Fitting a minibinder to a bacterial multicopper oxidase domain

The chemical problem at this site is a mixed surface. Leucines, methionines and tyrosines lie among histidines and acidic groups, spread over strands, loops and a little helix, so a partner has to bury greasy side chains without stranding the polar ones beside them. The target is a bacterial multicopper oxidase domain-containing protein, and the binder is a 91-residue miniprotein.

Target sequence: MDGSIPTGLSTLAPLTDPGPQPAREFSFDGMSKINGKVYDMADPGFTVPKGVTERWRFTTKGNAPHPVHVHGAYFQVASRVGGRGELFPWEYGWKDTVLLEDGETVDVLIRFDHSAVSGLYLMHCHKLEHEDMGMMTNFTVE

Starting binder sequence: HRSYEEIKREYVERLLRIVRRGSEMLRNVSRGDLRRAARILYELFREIRRVDNELRRRYPDYDFFADVSFYYEDGGWRVRLYISMSKYPPR

Predicted complex (target, then binder):
């Protein structure tokens, strides 16, 4: 198990921006919902193709901050609009969690490489109270 | 006054027990039964989060993250564990 970016001294090339339209949008709503749904084990979620760089857009209808955590891949924060409106220096680079504040739209670029394990993964708010209340979704990578 | 290596060993041992139990729960889950696989994934994730939170309280200089995912191989679901443990920088 690799618990860190290998050779943290080497820089991975930035993902090529696929353009301004997001492939997927996720609204972190209230204390428990993503896109209007509390986590439902019966909901099959969505499927993310390997080898395709996607723009994912995170927004919120309140109860921020939401630390948005994605399993299975690292991503790059592409933009932060609203709120403070810009990225701090430490927000550049590869992340698995991004903080979402009230009034913000945060876009990330994410790719599950062809070497990624096809499987079932989670995305969720990393705030314990919201996570416990079901602010979570599953997805498959194929 | 435990070392990084001792703390990491404790963390890994706790997580491996969870993985073993998860593997048992998955033994009879078919490839197409994504609903049951997702339910088991959620349960293991919740157990891992409880370990993460317990260890953060015991070792406040460290942060603990473990991600779990499932993949299907050789006629069965397998558990993949991604472990991250880091020490906060000094103030």
């Amino acid at each position: 198990m690799d618990g860190s970016i290998p050779t943290g001294l080497s820089t991975l090339a930035p993902l090529t921006d696929p353009g301004p339209q997001p492939a997927r949008e996720f609204s972190f709503d209230g204390m428990s919902k993503i896109n209007g749904k509390v986590y439902d084990m019966a909901d099959p979620g969505f499927t993310v193709p390997k080898g395709v760089t996607e723009r994912w857009r995170f927004t919120t209808k309140g109860n921020a901050p939401h630390p948005v955590h994605v399993h299975g891949a690292y991503f790059q924060v592409a933009s932060r609009v609203g709120g403070r409106g810009e990225l701090f220096p430490w927000e550049y680079g590869w992340k698995d969690t991004v903080l979402l504040e009230d009034g913000e739209t945060v876009d990330v670029l994410i790719r599950f490489d062809h070497s990624a394990v096809s499987g079932l993964y989670l995305m969720h708010c990393h705030k314990l109270e919201h996570e416990d209340m079901g602010m979570m979704t599953n997805f498959t990578v194929e | 006054h435990r070392s990084y290596e001792e703390i990491k060993r404790e963390y890994v041992e706790r997580l491996l027990r969870i993985v073993r139990r998860g593997s048992e729960m998955l033994r009879n889950v078919s490839r197409g039964d994504l609903r049951r696989a997702a339910r088991i994934l959620y349960e293991l994730f919740r157990e891992i989060r409880r370990v993460d939170n317990e260890l953060r309280r015991r070792y406040p200089d460290y942060d603990f993250f473990a991600d779990v995912s499932f993949y299907y191989e050789d006629g069965g679901w397998r558990v993949r564990l991604y472990i991250s443990m880091s020490k906060y920088p000094p103030r």

All the structures and binding outcomes here come from computation, and none has been measured. The binder starts out facing the target mainly with its second helix and first strand. Each variant is built on the best design so far, called the reference, and compared with it. Replacements always refer to binder residues.

1. In complex with the target, the F45A/F65Y variant is predicted to lose a great deal of affinity. Binder F45, on the second helix, normally lies against target H71, L122, H124, E131 and M136, while F65, on the first strand, rests on target H126. Alanine removes the ring from the first site, and tyrosine adds a hydroxyl at the second. The variant has no reliable docked arrangement from which to read new contacts. Losing the well-surrounded ring is the likelier cause, but this pair cannot separate the effects.

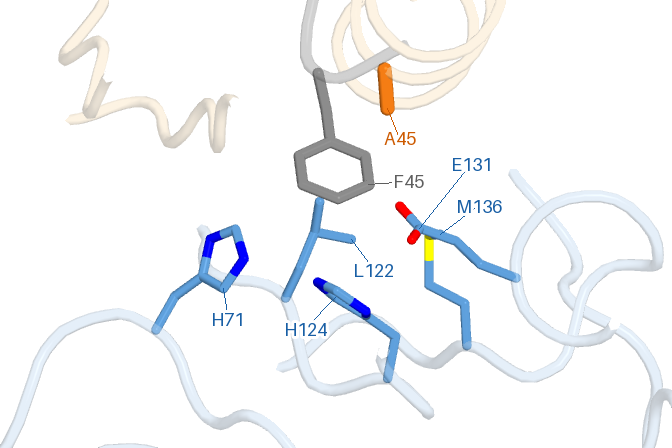
F45A beside target H71, L122, H124, E131 and M136, with the old side chain in gray, the new one in orange and target residues in blue. Dashes in these pictures mark polar contacts in a single prediction; the text goes by what most predictions agree on, which may be fewer bonds.

2. For R35Y/F45A, the takeaway is that predicted binding deteriorates sharply. Both positions are on the second helix, where R35 leans on target A42, and again the binder finds no convincing placement. The shared F45A strengthens the suspicion that a methyl group cannot fill in for the ring, although it has a companion replacement each time. The starting design remains the reference.

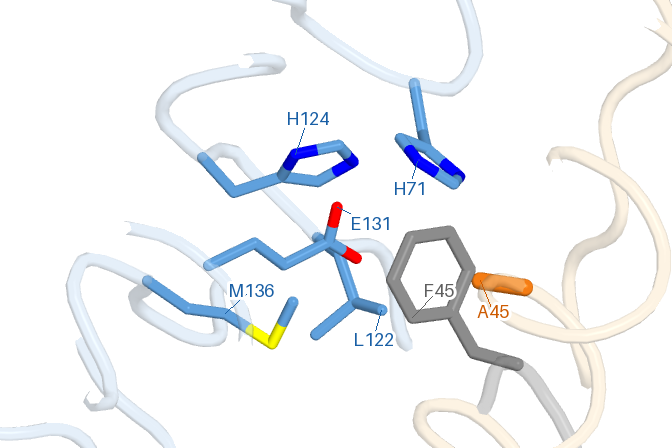
F45A shown with target H71, L122, H124, E131 and M136.

3. Set against the reference, A38L/Y72W outperforms it in predicted binding. Binder A38, on the second helix, only grazes target Y39, M41, L120 and N138, whereas leucine reaches far enough to pack against L120 and N138. Position 72, on the first strand, makes no lasting contact as either tyrosine or tryptophan. Elsewhere, binder W77 gains target L120 and binder L41 loses target Y121. Filling spare room with a hydrophobic side chain is a plausible explanation, though an indirect contribution from W72 cannot be excluded. Both replacements are carried forward.

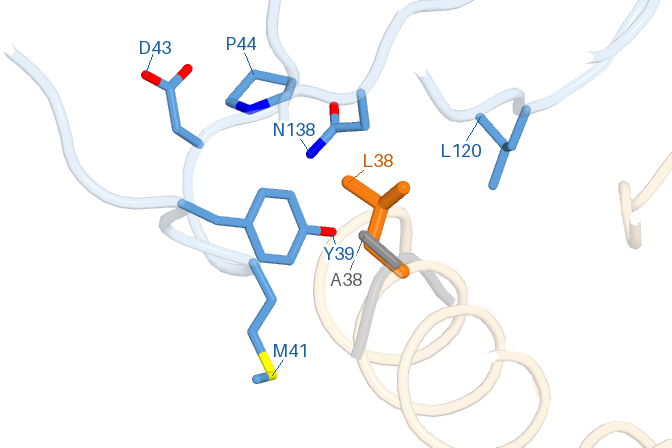
A38L among target Y39, M41, D43, P44, L120 and N138.

4. Introducing Y42V/R49K is expected to lower binding to the target substantially. On the second helix, Y42 spreads its ring across target Y39, M41 and M136, and R49 forms a salt bridge with target E131 and packs near L128. Valine is much shorter and less comfortable in a helix, while lysine keeps the charge but gives up arginine's broad hydrogen-bonding group. No dependable complex emerges, and either change could be responsible.

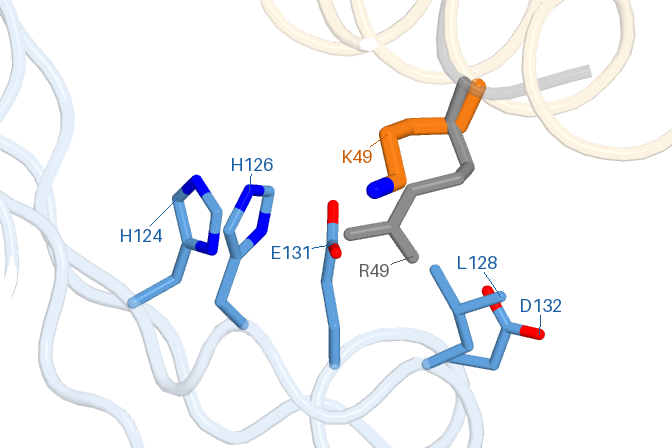
R49K near target H124, H126, L128, E131 and D132.

5. After A37M, modelled binding of the target deteriorates badly. Binder A37 sits on the second helix and just brushes target L120, and with methionine there the complex is no longer well defined. Since this is a single replacement, the attribution is clear even if the mechanism is not. I would infer that there is little room for a longer side chain, either against the target or within the binder. A lightly touching alanine does not always mark a cavity waiting to be filled.

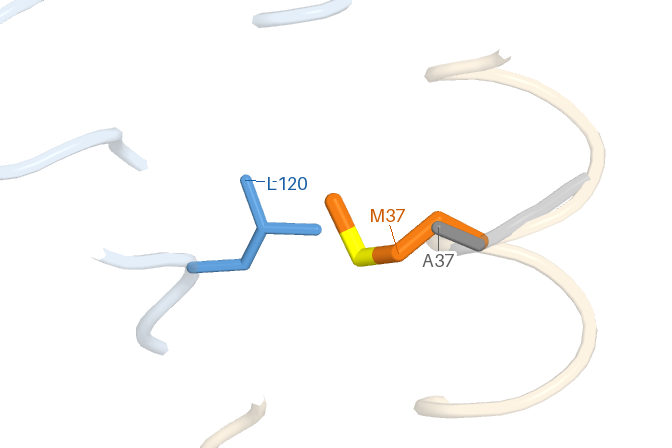
A37M beside target L120, with the variant laid onto the reference pose.

6. In simulations of the complex, Y42N/D67L binds far less favorably than the reference. Asparagine removes the helix's aromatic cover over target Y39, M41 and M136. Leucine, on the first strand, removes a carboxylate that hydrogen-bonds to target H69 and H71. A polar group thus lands on a largely greasy patch and a greasy group on a polar one. Both look like mismatches, but without a trustworthy structure neither can be singled out.

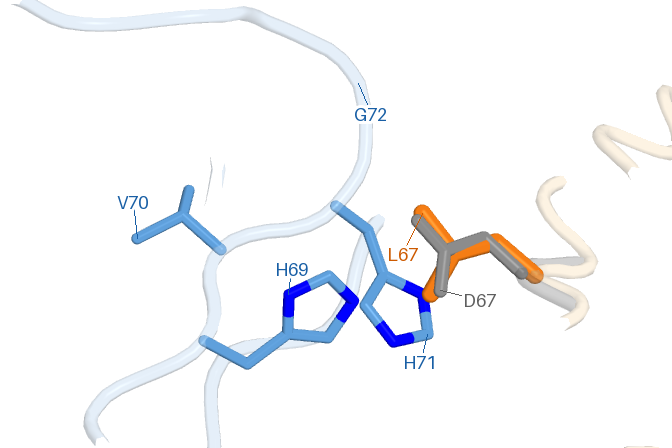
D67L near target H69, V70, H71 and G72, superimposed on the reference pose.

7. The L38K variant is predicted to have reduced affinity. Like the leucine, this helix lysine packs on target L120 and N138, and it adds hydrogen bonds to N138 and to the target backbone at D43 and P44, along with a backbone hydrogen bond involving target Y39. Binder R80 picks up target V117, while binder Y42 loses target M41. The new bonds probably fail to repay the cost of stripping water from a charged group and loosening the neighboring packing. Leucine stays.

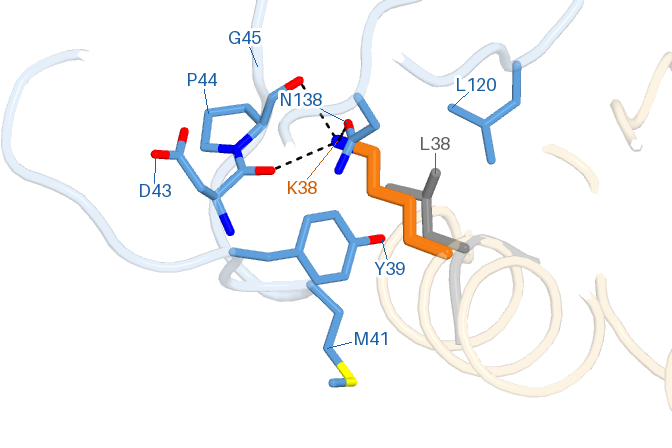
L38K among target Y39, M41, D43, P44, G45, L120 and N138.

8. With Y42F/F70Y, the result is a steep fall in computed binding. The changes look conservative: a hydroxyl leaves the helix ring that covers target Y39, M41 and M136, and another appears on first-strand F70, which packs on target L120 and shares a backbone hydrogen bond with it. Yet the binder cannot be placed with any certainty. The hydroxyl may be needed at 42 or unwelcome at 70, and the existing contacts do not settle which.

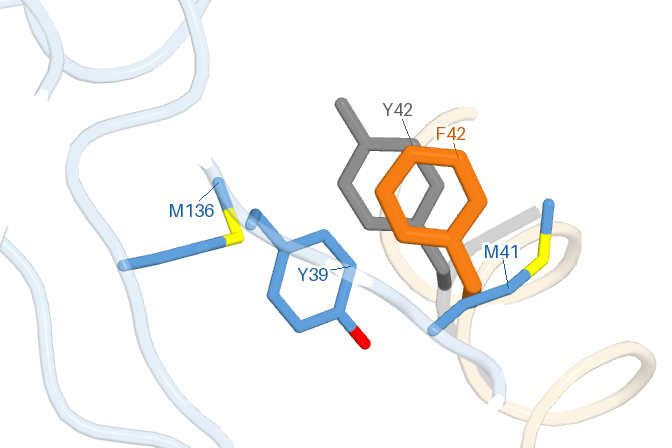
Y42F against target Y39, M41 and M136.

9. Compared with the reference, L34K comes out ahead in predicted binding. The leucine, on the second helix, packs only on target L120. Lysine keeps that contact, extends to target P44 and hydrogen-bonds to target T140. Its methylene chain can do a leucine's work while its amino group reaches polar surroundings. The contrast with position 38, one helical turn away, suggests that 34 is nearer the rim, where a charge can stay partly hydrated. K34 joins the reference.

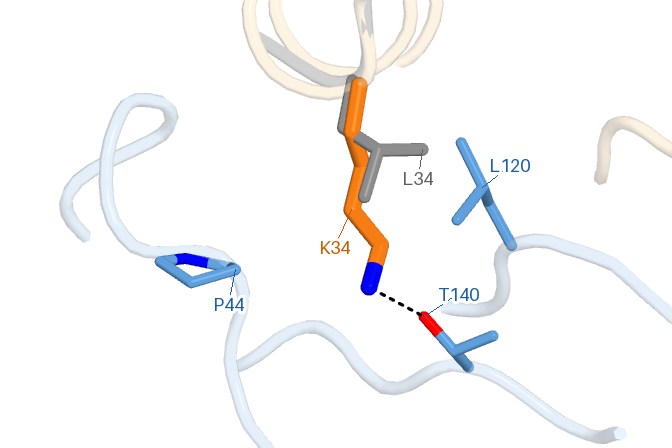
L34K with target P44, L120 and T140.

10. Introducing R31L/Y71V should raise binding, according to the prediction. Binder R31, in a loop, has no persistent contact, and leucine there only skims target V117 and S118. On the first strand, Y71 packs on target V117, while the smaller valine packs on A116. The striking change is next door, where binder W72 now forms backbone hydrogen bonds with target V117 and S118 and packs on V117. Valine favors strand geometry and may let the two backbones pair more fully, though the gain belongs to the replacements together. Both are kept.

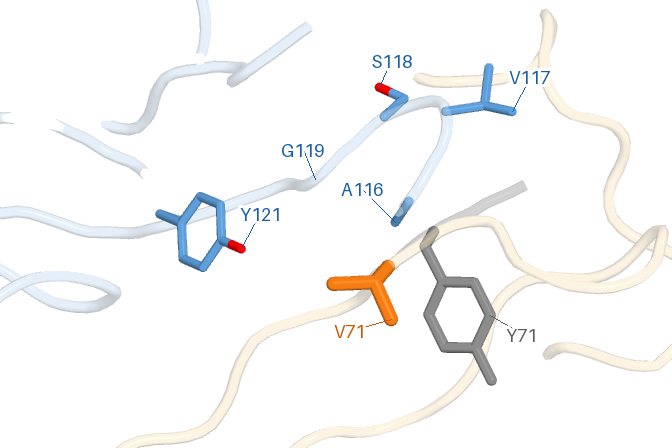
Y71V alongside target A116, V117, S118, G119 and Y121.

11. Following F70R, predicted binding of the target deteriorates severely. Arginine could in principle keep this strand position's backbone hydrogen bond to target L120, but it puts a charge where a phenyl ring packed against that leucine. The calculation no longer settles on a credible complex. Position 70 appears to need a nonpolar side chain, which would also fit the earlier variant containing F70Y.

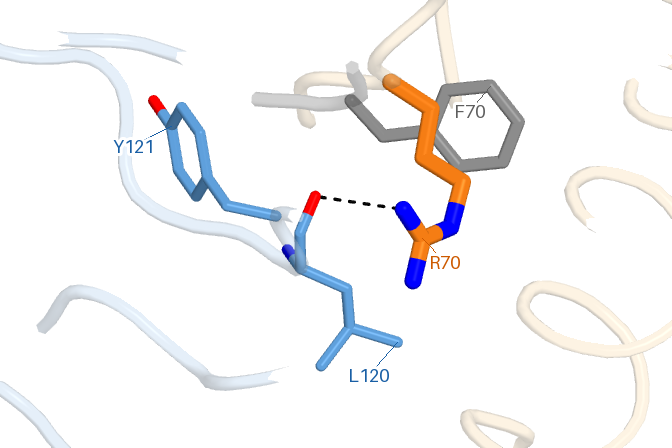
F70R next to target L120 and Y121.

12. In the modelled complex, F45H binds about as favorably as the reference. Histidine keeps the helix's packing on target L122, H124 and M136, gives up H71, and hydrogen-bonds to E131, which phenylalanine only packed against. Binder R35 also gains target P44. A flat ring seems to be what this site needs, with the polar bond perhaps compensating for a smaller hydrophobic surface. The reference retains F45.

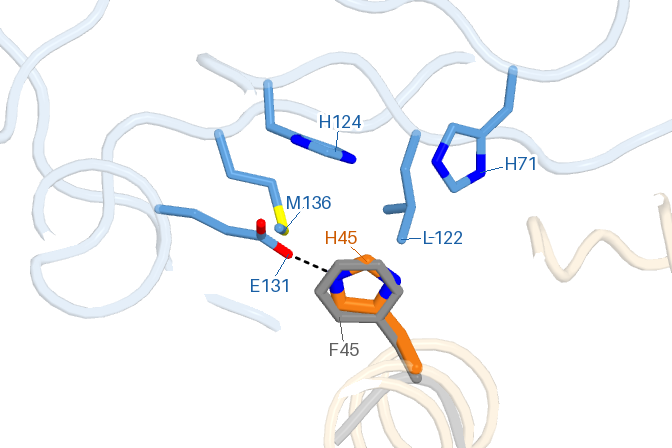
F45H amid target H71, L122, H124, E131 and M136.

13. The F45L/S69R variant brings a large predicted loss of affinity. Leucine replaces the helix ring with a branched aliphatic group, and arginine puts a long, charged side chain on the first strand, where serine sits against target Y121. No well-supported binding mode remains. Poorer filling at 45 and crowding at 69 are both reasonable readings.

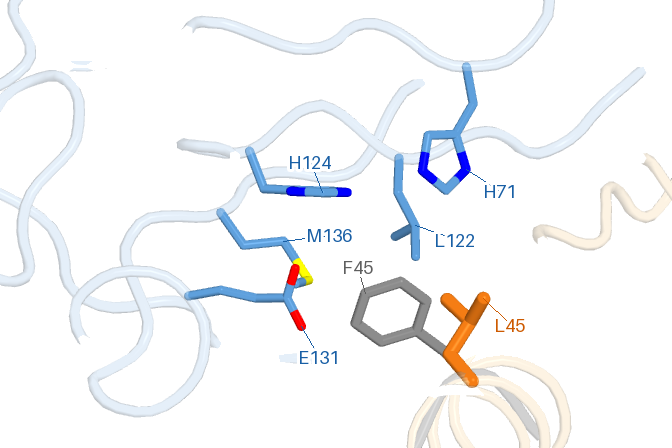
F45L with target H71, L122, H124, E131 and M136, overlaid on the reference pose.

14. The verdict on K34H/A37E is that computed binding deteriorates greatly. Both residues are on the second helix by target L120, which K34 packs against and A37 scarcely reaches. Histidine lacks lysine's flexible length, and glutamate brings bulk and charge to a spot where methionine already fared poorly. The position of the binder becomes uncertain. The result fits a need for a small residue at 37, without clearing H34.

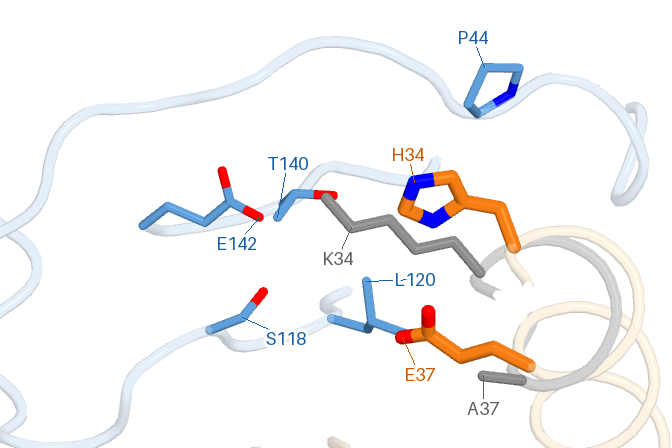
K34H/A37E near target P44, S118, L120, T140 and E142, placed on the reference pose.

15. On its own, F45L underperforms the reference by a wide margin in predicted binding. This time the contacts can be read: leucine holds only target M136 and loses H71, L122, H124 and E131. Binder L41 and F70 also lose their packing on target L120, and binder D67 its packing on target H69. New contacts from binder R56, D67 and V71 to target L128, H124 and V117, respectively, do not compensate. Since histidine is tolerated and leucine is not, ring shape seems to matter more than hydrophobicity. This replacement could by itself account for the loss with F45L/S69R.

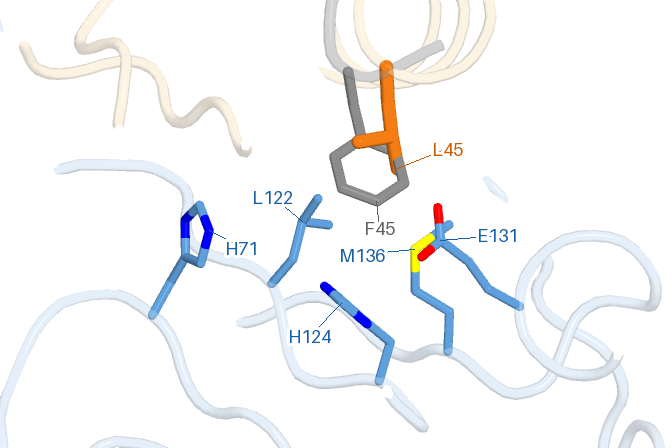
F45L facing target H71, L122, H124, E131 and M136.

16. Introducing R78Y is expected to leave binding essentially intact. Binder R78, on the second strand, forms a salt bridge with target D2, whereas tyrosine finds no regular partner, and binder W77 loses target S118. An ion pair so near the target's amino terminus may be mobile and well hydrated, and therefore worth little. The reference keeps its arginine.

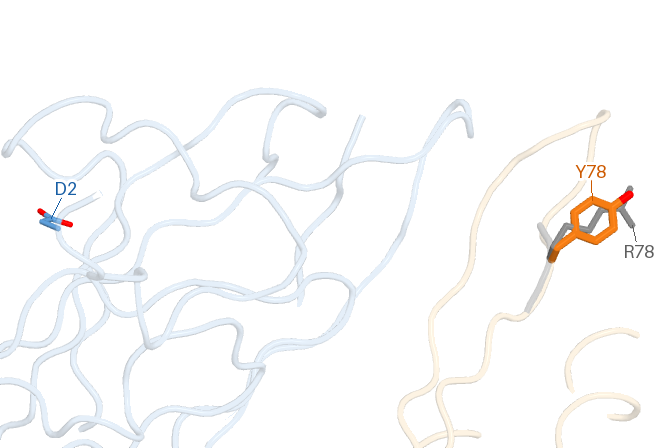
R78Y and target D2.

17. With D67G, modelled binding of the target deteriorates. The first-strand aspartate packs against and hydrogen-bonds to target H69 and H71, while glycine keeps only a glancing contact with H71. The lost polar bonds are the obvious explanation, although glycine may also loosen the strand. Aspartate is retained, and the result is consistent with the earlier variant containing D67L.

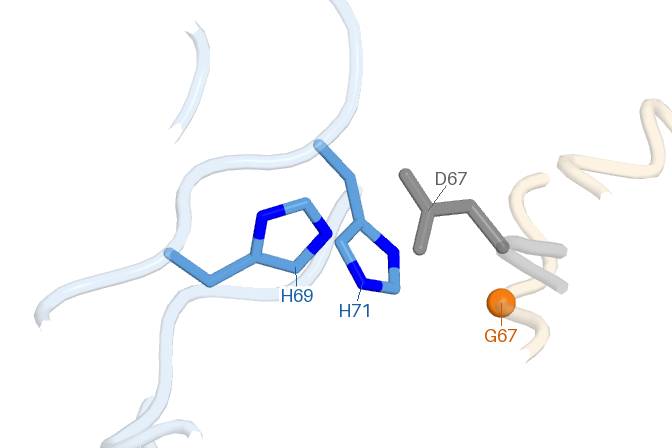
D67G opposite target H69 and H71.

18. In simulation, R20I/Y82V binds about as well as the reference. Binder R20, on the first helix, packs on target M1, and Y82, on the second strand, makes only fleeting contact with target P6. Neither new side chain holds a contact, and binder D67 now lies close to the like-charged target D96. These peripheral contacts appear dispensable, and the reference is unchanged.

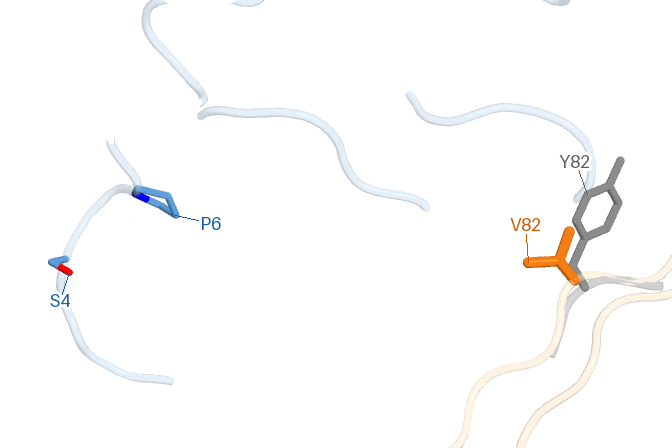
Y82V near target S4 and P6.

19. The R20H variant is predicted to be neutral for affinity. Histidine on the first helix, like isoleucine before it, lets go of target M1 with no evident penalty, supporting the view that this contact contributes little. R20 stays.

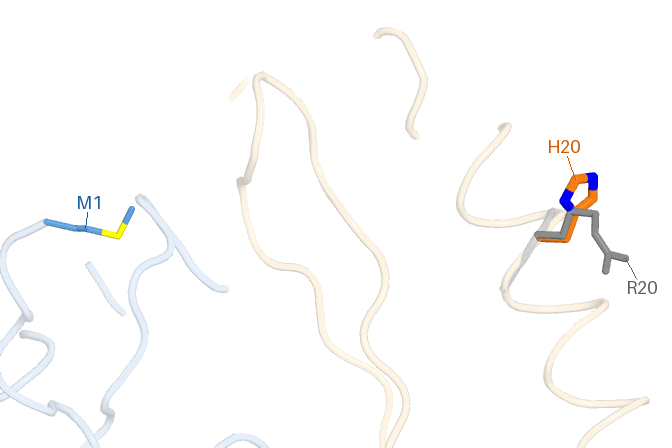
R20H and target M1.

The best design overall is the one reached in variant 10. It carries R31L/L34K/A38L/Y71V/Y72W and is predicted to bind far better than the starting design, with a confidently modelled interface.

Final binder sequence: HRSYEEIKREYVERLLRIVRRGSEMLRNVSLGDKRRALRILYELFREIRRVDNELRRRYPDYDFFADVSFVWEDGGWRVRLYISMSKYPPR

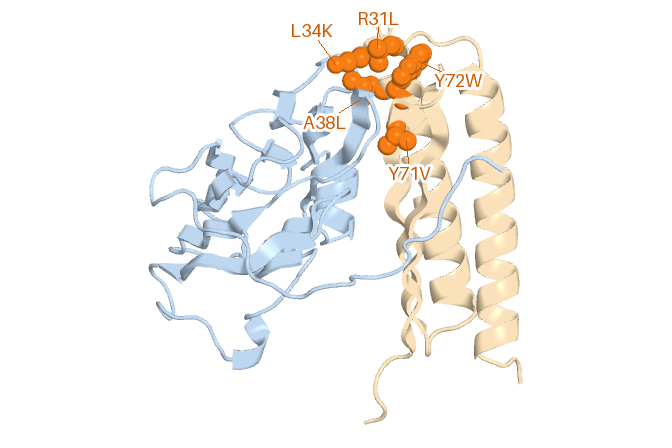
The whole final complex, with the target in pale blue, the binder in pale orange and side chains that differ from the start as orange spheres.

On the binder's second helix, the predictions favor a flat ring at 45, phenylalanine or histidine, against target L122, H124, E131 and M136. They favor leucine at 38 against target L120 and N138, a small residue at 37, and lysine at 34, which packs on target L120, although its hydrogen bond to T140 does not persist in the final model. Y42 over target Y39, M41 and M136 and R49 paired with target E131 are prudent to keep, though they were changed only in pairs.

On the first strand, the predictions favor aspartate at 67 for target H69 and H71, phenylalanine at 70 against target L120, and backbone pairing with target V117, S118 and L120, as seen with V71 and W72. They disfavor leucine, and probably alanine, at 45, added bulk at 37, positive charge at 38 or 70, and removal of the side chain at 67. Binder positions 20, 78 and 82, facing the target's amino-terminal segment, appear to leave room for variation.